# Designing an antibody Fv against a Xenopus DUF5580 protein

Our target was the DUF5580 domain-containing protein of *Xenopus laevis*: MCQPQRNIRPASEPVLHHSKQSSSIDQETWIDRFKKLENALQLCQIENSGMVEKEKAKCLIHNYNLIYNLSISPVKITEALQKFSSGQNAQLDPILLYLKEL

The starting Fv, numbered sequentially along each chain: VH: QVQLVQSGAEVKKPGASVKVSCKASGYTFNYDLITWVRQAPGQGLEWMGWIFLNTDATNYAQRLQGRVTMTTDTSTSTAYMELRSLRSDDTAVYYCARRKASYSSSSYGRPEPWGQGTLVTVSS VL: DIQMTQSPSSLSASVGDRVTITCRASQSISDELNWYQQKPGKAPKLLISAASNLASGVPSRFSGSGSGTDFTLTISSLQPDDFATYYCQQGYSPPRTFGQGTKLEIK

The predicted pose of the binder on its target:
């Protein structure tokens, strides 16, 4: 349910172009944005298994990659899912560690 | 408890290769990551790269790219680091350290334990 | 590569002193900063991860703080066992570089 337009601010054009440098937008580091992905995947794991459905993991990783501008190569995401999956389920923790260590 | 035991000290000539082993006990980590770090005499620590246990996934420091190969043997729970085309400035103690890949663990991603270190001396 | 700069390079202190060692990253690394203690002839020992989280078995006199680029390791009351070299390491991105070290000596 991520909407890219929700971050657009229509009113800053005439006078206030000194963006609020201390505010909101620009001070999250890559690791802060990556933690959002970590949290989302942890919430989606199959109860106490450390596994997530592979297709759900694929969707979340690609979606967060785009929305939060994580700049992870789609080829590397595919690789992670192939290396750390069994059947229809993906091993959550090593996938996250692999992607974080790229 | 997990322990990492490394192979013994080696003396090599310039141009040779060395392969250091790091044997893990504790037997339940399938996807843990082994990091290699070296320390030249009287110097600080230098990160060399990592390998995931039981996979071929690796990442090497760019300064060492082309000269280093990290591998694993899953049947013995042993990680290896091979450094080729040795130079005198490769003289160092080489350490392995485990980084746990279980997010529920309080030690997730932390480099512990460390191996005891392997001194490699490169001299003519 | 992210450069990690420790200060001071060496430090003399007495048992009971409060000691502060700093580490500065060349770019923001969020809270991804580890501290290590190393004694001669031994492997490094993890003291603190994620800037402030004490590793298992580390005495509470050790503490870490900071985020972004500036980080601090504090020993609140120095003990004889604390004389060692201390390293910071960024855990943010490869290569996971170390600071050059701070040698803490008696006196």
């Amino acid at each position: 349910m991520c909407q890219p337009q929700r971050n657009i601010r229509p009113a800053s054009e005439p006078v206030l172009h000194h963006s609020k440098q201390s505010s909101s937008i620009d001070q999250e580091t890559w690791i802060d944005r990556f933690k959002k992905l970590e949290n989302a995947l942890q919430l989606c794991q199959i109860e106490n298994s450390g596994m997530v459905e592979k297709e759900k993991a694929k969707c979340l990783i690609h979606n967060y990659n785009l929305i939060y501008n994580l700049s992870i190569s789609p080829v590397k995401i595919t690789e992670a899912l192939q290396k750390f999956s069994s059947g229809q389920n993906a091993q959550l923790d090593p996938i996250l560690l692999y992607l974080k260590e790229l | 408890q997990v322990q990492l035991v490394q192979s013994g000290a080696e003396v090599k000539k310039p141009g040779a290769s060395v392969k250091v082993s790091c044997k893990a006990s504790g037997y339940t980590f399938n996807y843990d990551l082994i990091t290699w770090v070296r320390q030249a005499p009287g110097q600080g620590l230098e990160w060399m790269g990592w390998i995931f246990l039981n996979t071929d996934a690796t990442n090497y420091a760019q300064r060492l790219q082309g000269r280093v190969t990290m591998t694993t043997d899953t049947s013995t729970s042993t990680a290896y680091m091979e450094l080729r085309s040795l130079r005198s400035d490769d003289t160092a103690v080489y350490y392995c350290a485990r980084r746990k890949a279980s997010y529920s663990s309080s030690s997730y991603g932390r480099p512990e334990p460390w191996g005891q270190g392997t001194l490699v001396t490169v001299s003519s | 590569d992210i450069q990690m700069t420790q200060s001071p390079s060496s430090l003399s202190a007495s048992v009971g002193d409060r000691v502060t060692i700093t580490c500065r990253a060349s770019q923001s690394i969020s809270d991804e900063l580890n501290w290590y203690q190393q004694k001669p002839g031994k492997a490094p020992k993890l003291l603190i991860s994620a800037a402030s989280n004490l590793a298992s078995g580390v005495p509470s006199r050790f503490s870490g703080s900071g985020s972004g680029t500036d980080f601090t390791l504090t020993i609140s009351s120095l003990q004889p066992d604390d004389f060692a070299t201390y390293y910071c390491q960024q855990g943010y991105s490869p290569p996971r570089t170390f600071g050059q070290g701070t040698k803490l000596e008696i006196k």

Every structure and binding outcome here was computed, not measured.

## The heavy-chain loops and L:Arg96

The first mutant combined H:Asn30Glu, H:Ala57Leu, H:Ser102Leu and H:Ser106Arg (H: and L: mark heavy and light chains; target residues have no prefix). H:Ala57 had rested against Lys83 and Tyr98, while the others made little or no contact. Computed binding went up sharply, and this became our reference. H:Leu57 also reached Glu79 and Phe84, plausibly filling space that alanine left empty, although the pose shifted and no mutation was isolated.

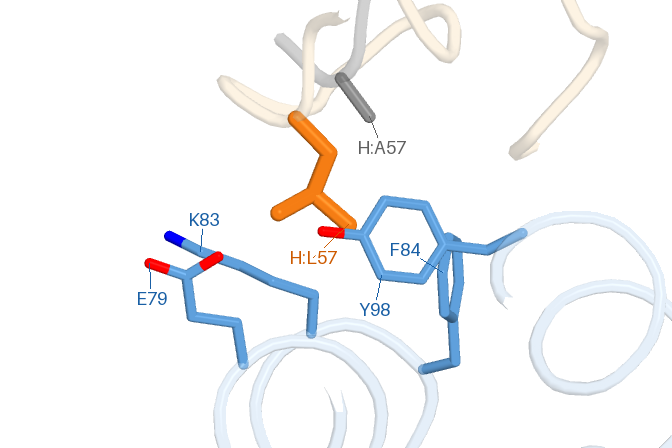
H:Ala57Leu is shown with the old side chain gray, the new one orange, and target residues Glu79, Lys83, Phe84 and Tyr98 blue. The close-ups each come from a single predicted structure, whose polar contacts are dashed; only those that persist from model to model count as bonds in the text.

Next came H:Phe52Ser, H:Asn59Ser, H:Arg106Pro and L:Arg96Gly. H:Phe52 had nestled against Phe84, Leu97 and Tyr98, and L:Arg96 had formed a salt bridge with Glu101. Computed binding went far down. No reliable pose emerged, perhaps because a hydrophobic anchor and a charge pair disappeared together.

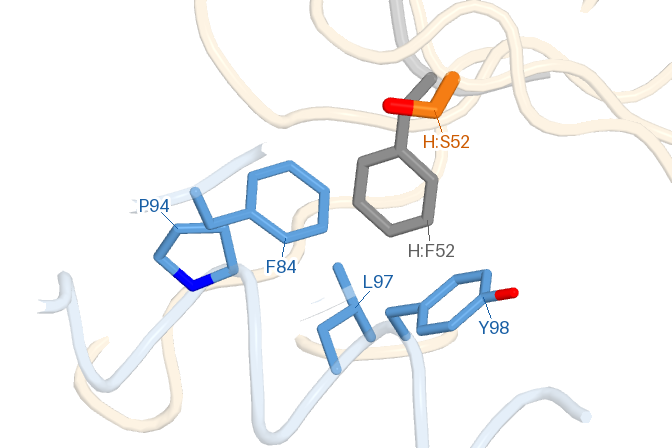
H:Phe52Ser is overlaid on the reference pose beside Phe84, Leu97 and Tyr98.

What about H:Leu33Met, H:Ser104Leu, H:Arg106Ala and L:Arg96Tyr? Among these positions, only L:Arg96 had a substantial contact, with Glu101. Computed binding fell steeply. The pose was uncertain, but neutral tyrosine presumably could not replace the salt bridge.

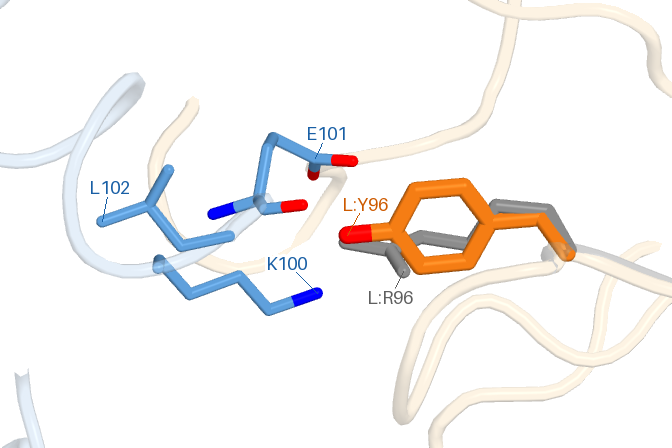
L:Arg96Tyr is overlaid on the reference pose near Lys100, Glu101 and Leu102.

Another mutant paired H:Leu57Ala, at the patch around Phe84, with H:Leu102Val, where leucine had grazed Asp93. The result was a large drop in computed binding. Valine still grazed Asp93, whereas alanine lost Glu79 and Phe84, making the smaller side chain at H:57 the likelier cause.

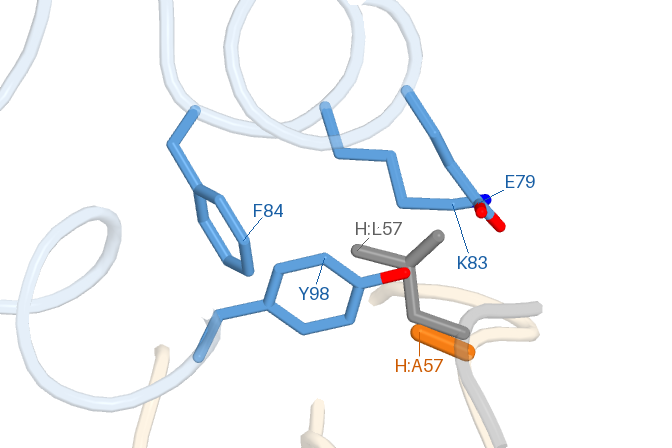
H:Leu57Ala appears with Glu79, Lys83, Phe84 and Tyr98.

Now consider H:Tyr31Thr, H:Thr55Ser, L:Ser30Pro and L:Arg96Gly. H:Tyr31 had touched Phe84, Gln91 and Pro94 and hydrogen-bonded to the Lys83 backbone; L:Arg96 had held Glu101. Computed binding went down. In a shifted pose, threonine kept only Pro94 and glycine held nothing. New contacts from H:Trp50 and H:Phe52 may have cushioned those losses.

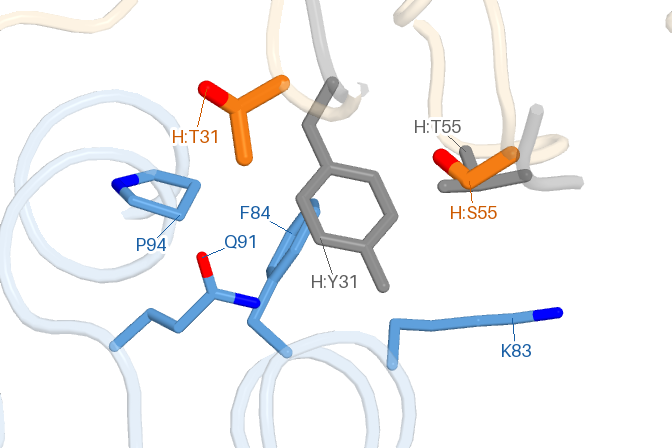
H:Tyr31Thr and H:Thr55Ser appear with Lys83, Phe84, Gln91 and Pro94.

## CDR-H3 and the surrounding loops

H:Phe29Ser and H:Tyr108Arg replaced two aromatics that had no lasting contact with the target. Computed binding went up, giving us a new reference. Neither new residue engaged the target, but the pose moved and H:Arg106 settled against Asp93. The benefit may have been indirect, since contacts at the mutated positions did not explain it.

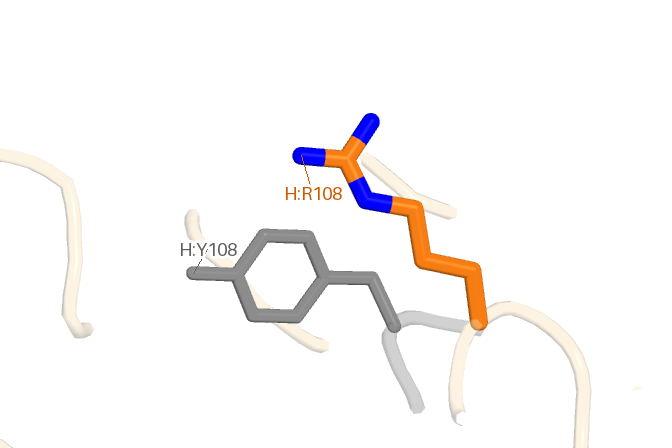
H:Tyr108Arg is shown with no target residue close enough to draw.

Onto that reference went H:Leu33Val, H:Thr55Ser, H:Leu102Val and L:Arg96Ser. The heavy-chain residues had only brushed the target, while L:Arg96 had gripped Glu101 by side chain and backbone. Computed binding dropped a long way. L:Ser96 merely skimmed target Leu102, and in the altered pose H:Arg106 lost its salt bridge to Asp93. Losing both charge pairs probably mattered.

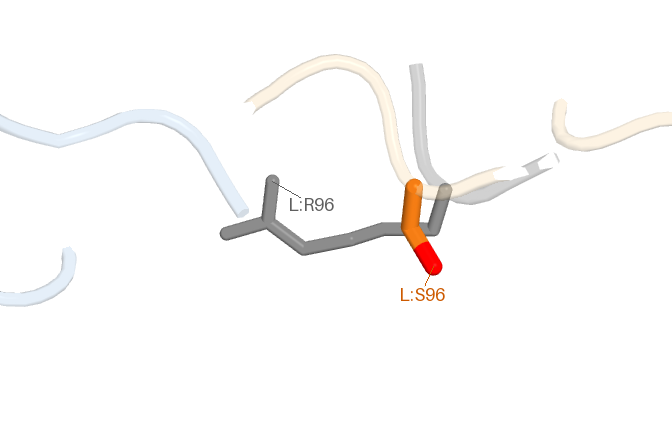
L:Arg96Ser is shown with the old binder laid onto the new pose and no target residue near enough to draw.

Then came H:Asn54Gly, H:Ser105Arg, H:Ser107Ala and H:Glu112Ile, all at positions without a steady target partner. Computed binding rose, and this mutant took over as the reference. H:Arg105 just reached Gln42; elsewhere, H:Arg99 gained Leu97 and L:Tyr92 gained Thr29. The loops may have settled more favorably, but we could not credit any single mutation.

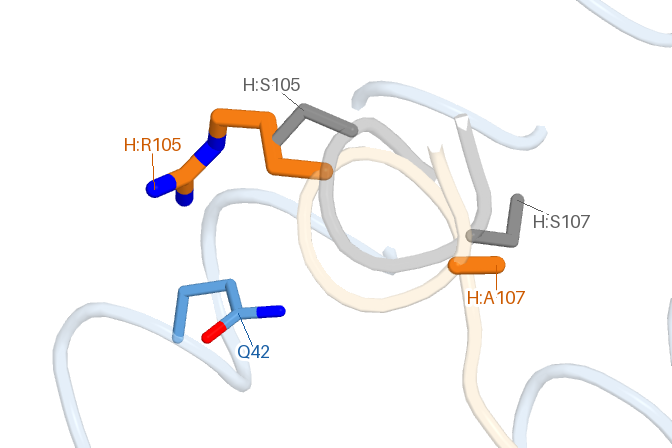
H:Ser105Arg and H:Ser107Ala appear with Gln42.

## Around Phe84 and Glu101

Take H:Tyr31Asp, H:Leu102Tyr, H:Arg106Gly and L:Arg96Lys. H:Tyr31 had lain against Phe84, H:Leu102 had brushed Asp93 and Leu97, and the arginines had paired with Asp93 and Glu101. Down went computed binding, by a wide margin. Lysine kept the Glu101 bridge, but the Fv moved, bringing H:Asp31 to Lys100 and H:Tyr102 to Trp30, Ile31 and Lys100. Those new contacts apparently could not repay the old ones.

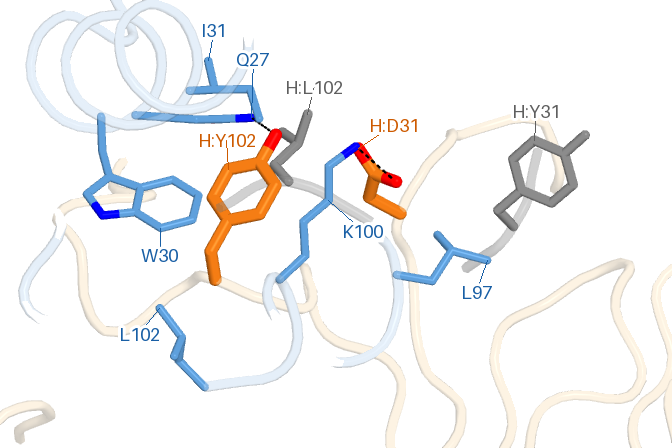
H:Tyr31Asp and H:Leu102Tyr appear near Trp30, Ile31 and Lys100, with the old binder laid onto the new pose.

H:Tyr31His and H:Leu57Ile changed two residues that had both touched Lys83 and Phe84. Computed binding went down heavily. Histidine kept only Phe84, isoleucine lost Glu79, and H:Trp50 let go of Tyr98. This suggested that reach and shape mattered here, beyond simply being aromatic or hydrophobic.

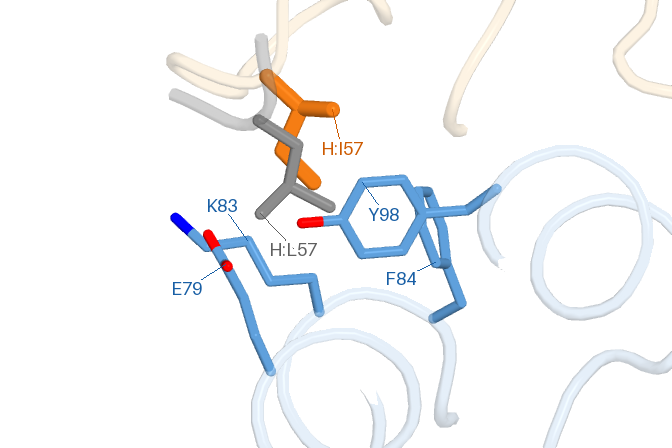
H:Leu57Ile appears with Glu79, Lys83, Phe84 and Tyr98.

The following mutant carried H:Leu53His, H:Lys100Pro, H:Ser104Gly and L:Arg96Tyr. The main contacts involved were the H:Ser104 hydrogen bond to Glu38 and the hold of L:Arg96 on Lys100 and Glu101. Computed binding declined. Glycine lost Glu38 and tyrosine scarcely met Glu101; new hydrogen bonds to Glu101 from H:Trp50 and H:Asn59 perhaps compensated in part.

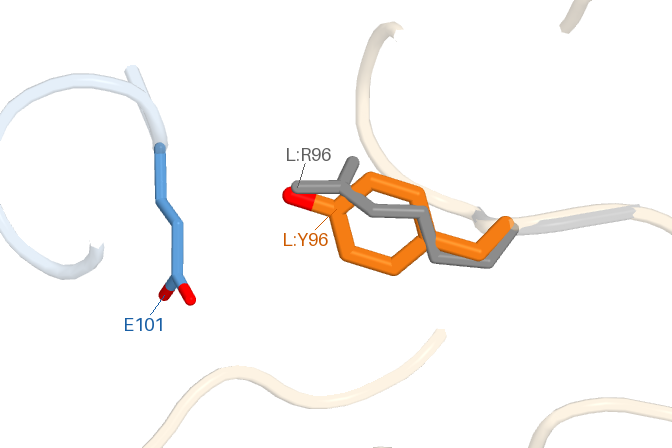
L:Arg96Tyr appears beside Glu101, with the old binder laid onto the new pose.

## CDR-H2, CDR-H3 and the light-chain loops

Now picture H:Leu57Lys, H:Ala101Val, H:Tyr103Val and L:Tyr92Ser. H:Tyr103 had spread across Phe34, Glu38, Asp93, Leu96, Leu97 and Lys100. H:Leu57 had covered the Phe84 patch, H:Ala101 had met Pro94, and L:Tyr92 had lain along Thr29 to Ile31. Computed binding plunged. No dependable pose was found, plausibly because several separate patches were disturbed at once.

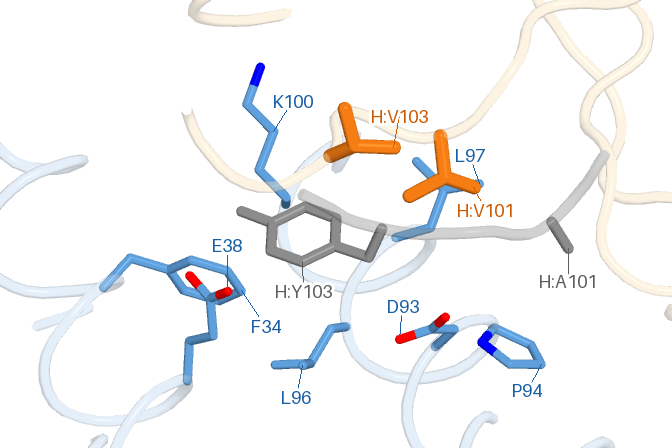
H:Tyr103Val and H:Ala101Val are overlaid on the reference pose near Phe34, Asp93, Pro94 and Leu97.

With H:Phe52Gln, H:Leu102Phe, H:Ser104Leu and L:Arg96Tyr, we returned to the ring against Phe84, Leu97 and Tyr98, and to the bonds with Glu38 and Glu101. Computed binding ended far lower. The pose shifted, glutamine retained only Leu97, and H:Tyr31 left Phe84. L:Tyr96 did hydrogen-bond to Glu101, but that seemingly could not offset the lost packing and charge.

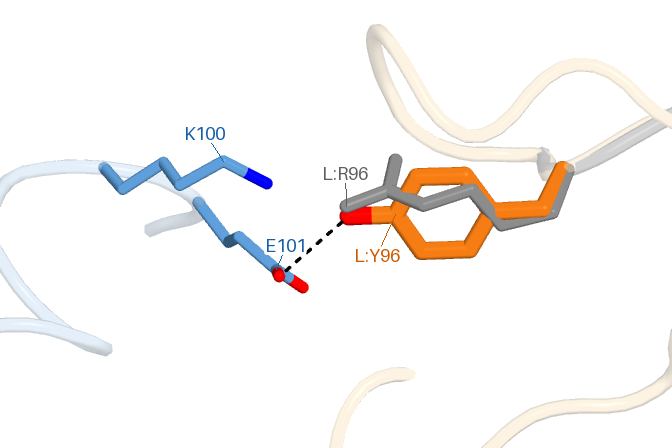
L:Arg96Tyr appears beside Lys100 and Glu101, with the old binder laid onto the new pose.

Next were H:Phe52Val, H:Leu57Phe, L:Gly91Arg and L:Arg96Lys. The heavy-chain pair had shared Phe84 and Tyr98, and both light-chain residues had hydrogen-bonded to Lys100. Computed binding went down sharply. Without a trustworthy pose we could only speculate: the hydrophobic fit may have suffered, or the new arginine may have crowded and repelled Lys100.

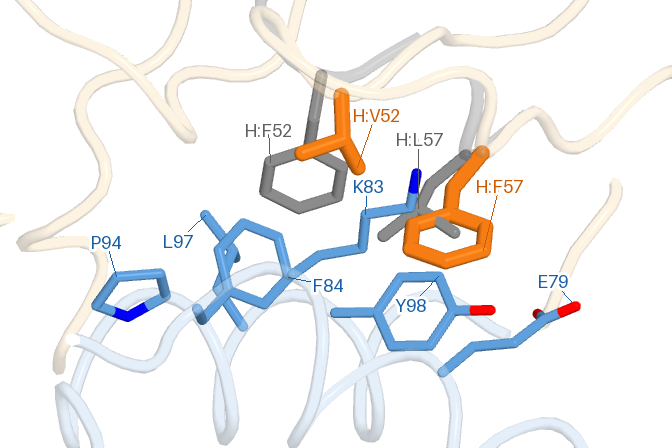
H:Leu57Phe and H:Phe52Val are overlaid on the reference pose near Lys83, Phe84, Leu97 and Tyr98.

How about H:Tyr103Arg with L:Ser28Tyr? The old tyrosine had covered the broad patch around Asp93, and the serine had grazed Thr29. Computed binding held about level, so the reference stayed. Arginine bridged to Asp93, hydrogen-bonded to Gln42 and leaned on Leu96, while L:Tyr28 rested on Thr29. These gains may have balanced the lost aromatic packing.

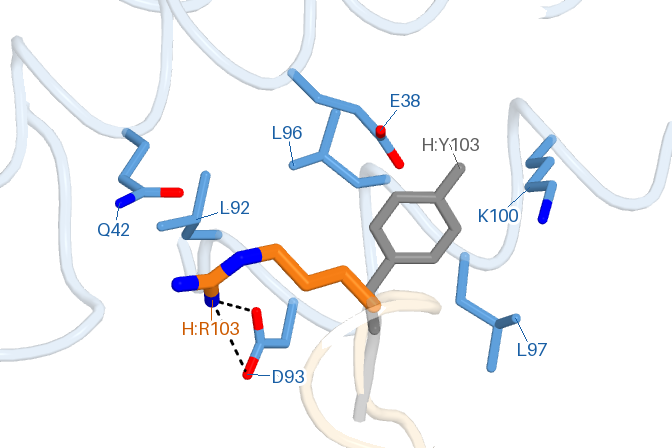
H:Tyr103Arg appears with Glu38, Gln42, Asp93 and Leu96.

H:Leu57Tyr and L:Ser30His changed the leucine on the Phe84 patch and a serine that had skimmed Thr29, Ile31 and Asp32. Computed binding fell greatly. Yet tyrosine kept leucine's partners and added a hydrogen bond to the Glu79 backbone, and histidine met Ile31. The larger ring may have disturbed its neighbors, since H:Asp56 lost its salt bridge to Lys83 and H:Trp50 its hydrogen bond to Glu101.

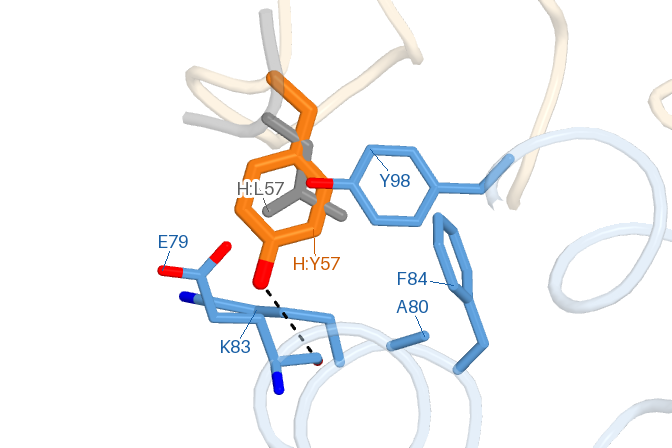
H:Leu57Tyr appears with Glu79, Ala80, Lys83, Phe84 and Tyr98.

## The whole interface

The best design carried H:Phe29Ser, H:Asn30Glu, H:Asn54Gly, H:Ala57Leu, H:Ser102Leu, H:Ser105Arg, H:Ser106Arg, H:Ser107Ala, H:Tyr108Arg and H:Glu112Ile. Its computed binding stood far above the start, with a confidently predicted interface.

Its sequence was: VH: QVQLVQSGAEVKKPGASVKVSCKASGYTSEYDLITWVRQAPGQGLEWMGWIFLGTDLTNYAQRLQGRVTMTTDTSTSTAYMELRSLRSDDTAVYYCARRKALYSRRARGRPIPWGQGTLVTVSS VL: DIQMTQSPSSLSASVGDRVTITCRASQSISDELNWYQQKPGKAPKLLISAASNLASGVPSRFSGSGSGTDFTLTISSLQPDDFATYYCQQGYSPPRTFGQGTKLEIK

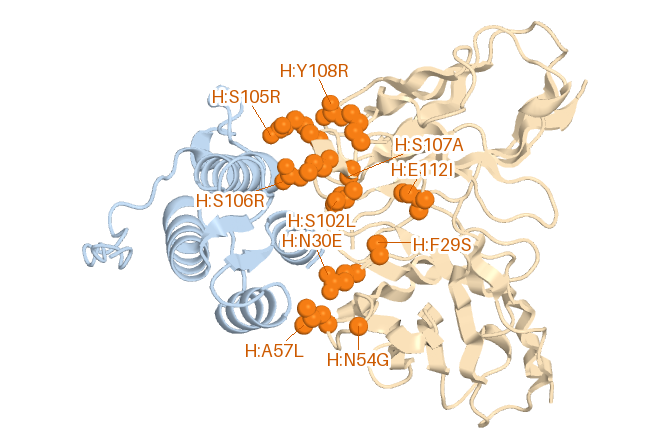
The final complex shows the target pale blue, the binder pale orange, and side chains changed from the start as orange spheres.

So what did this target want? The predictions favored closely fitted hydrophobic side chains over Phe84, Leu97 and Tyr98: aromatics at H:31, H:50 and H:52, and leucine at H:57. Mutants with smaller, beta-branched, charged or aromatic replacements for that leucine all fared much worse.

Around this core, they favored complementary charges: H:Asp56 for Lys83, H:Arg106 for Asp93, L:Glu32 for Lys100, and especially L:Arg96 for Glu101. L:Tyr92 covered the stretch around Trp30, and H:103 appeared to accept either tyrosine or arginine.

The predictions argued against replacing H:Tyr31, H:Phe52, H:Leu57 or L:Arg96, even conservatively, although those mutations always came with others. Once this core was in place, the gains in computed binding came from loop positions that had no steady contact with the target.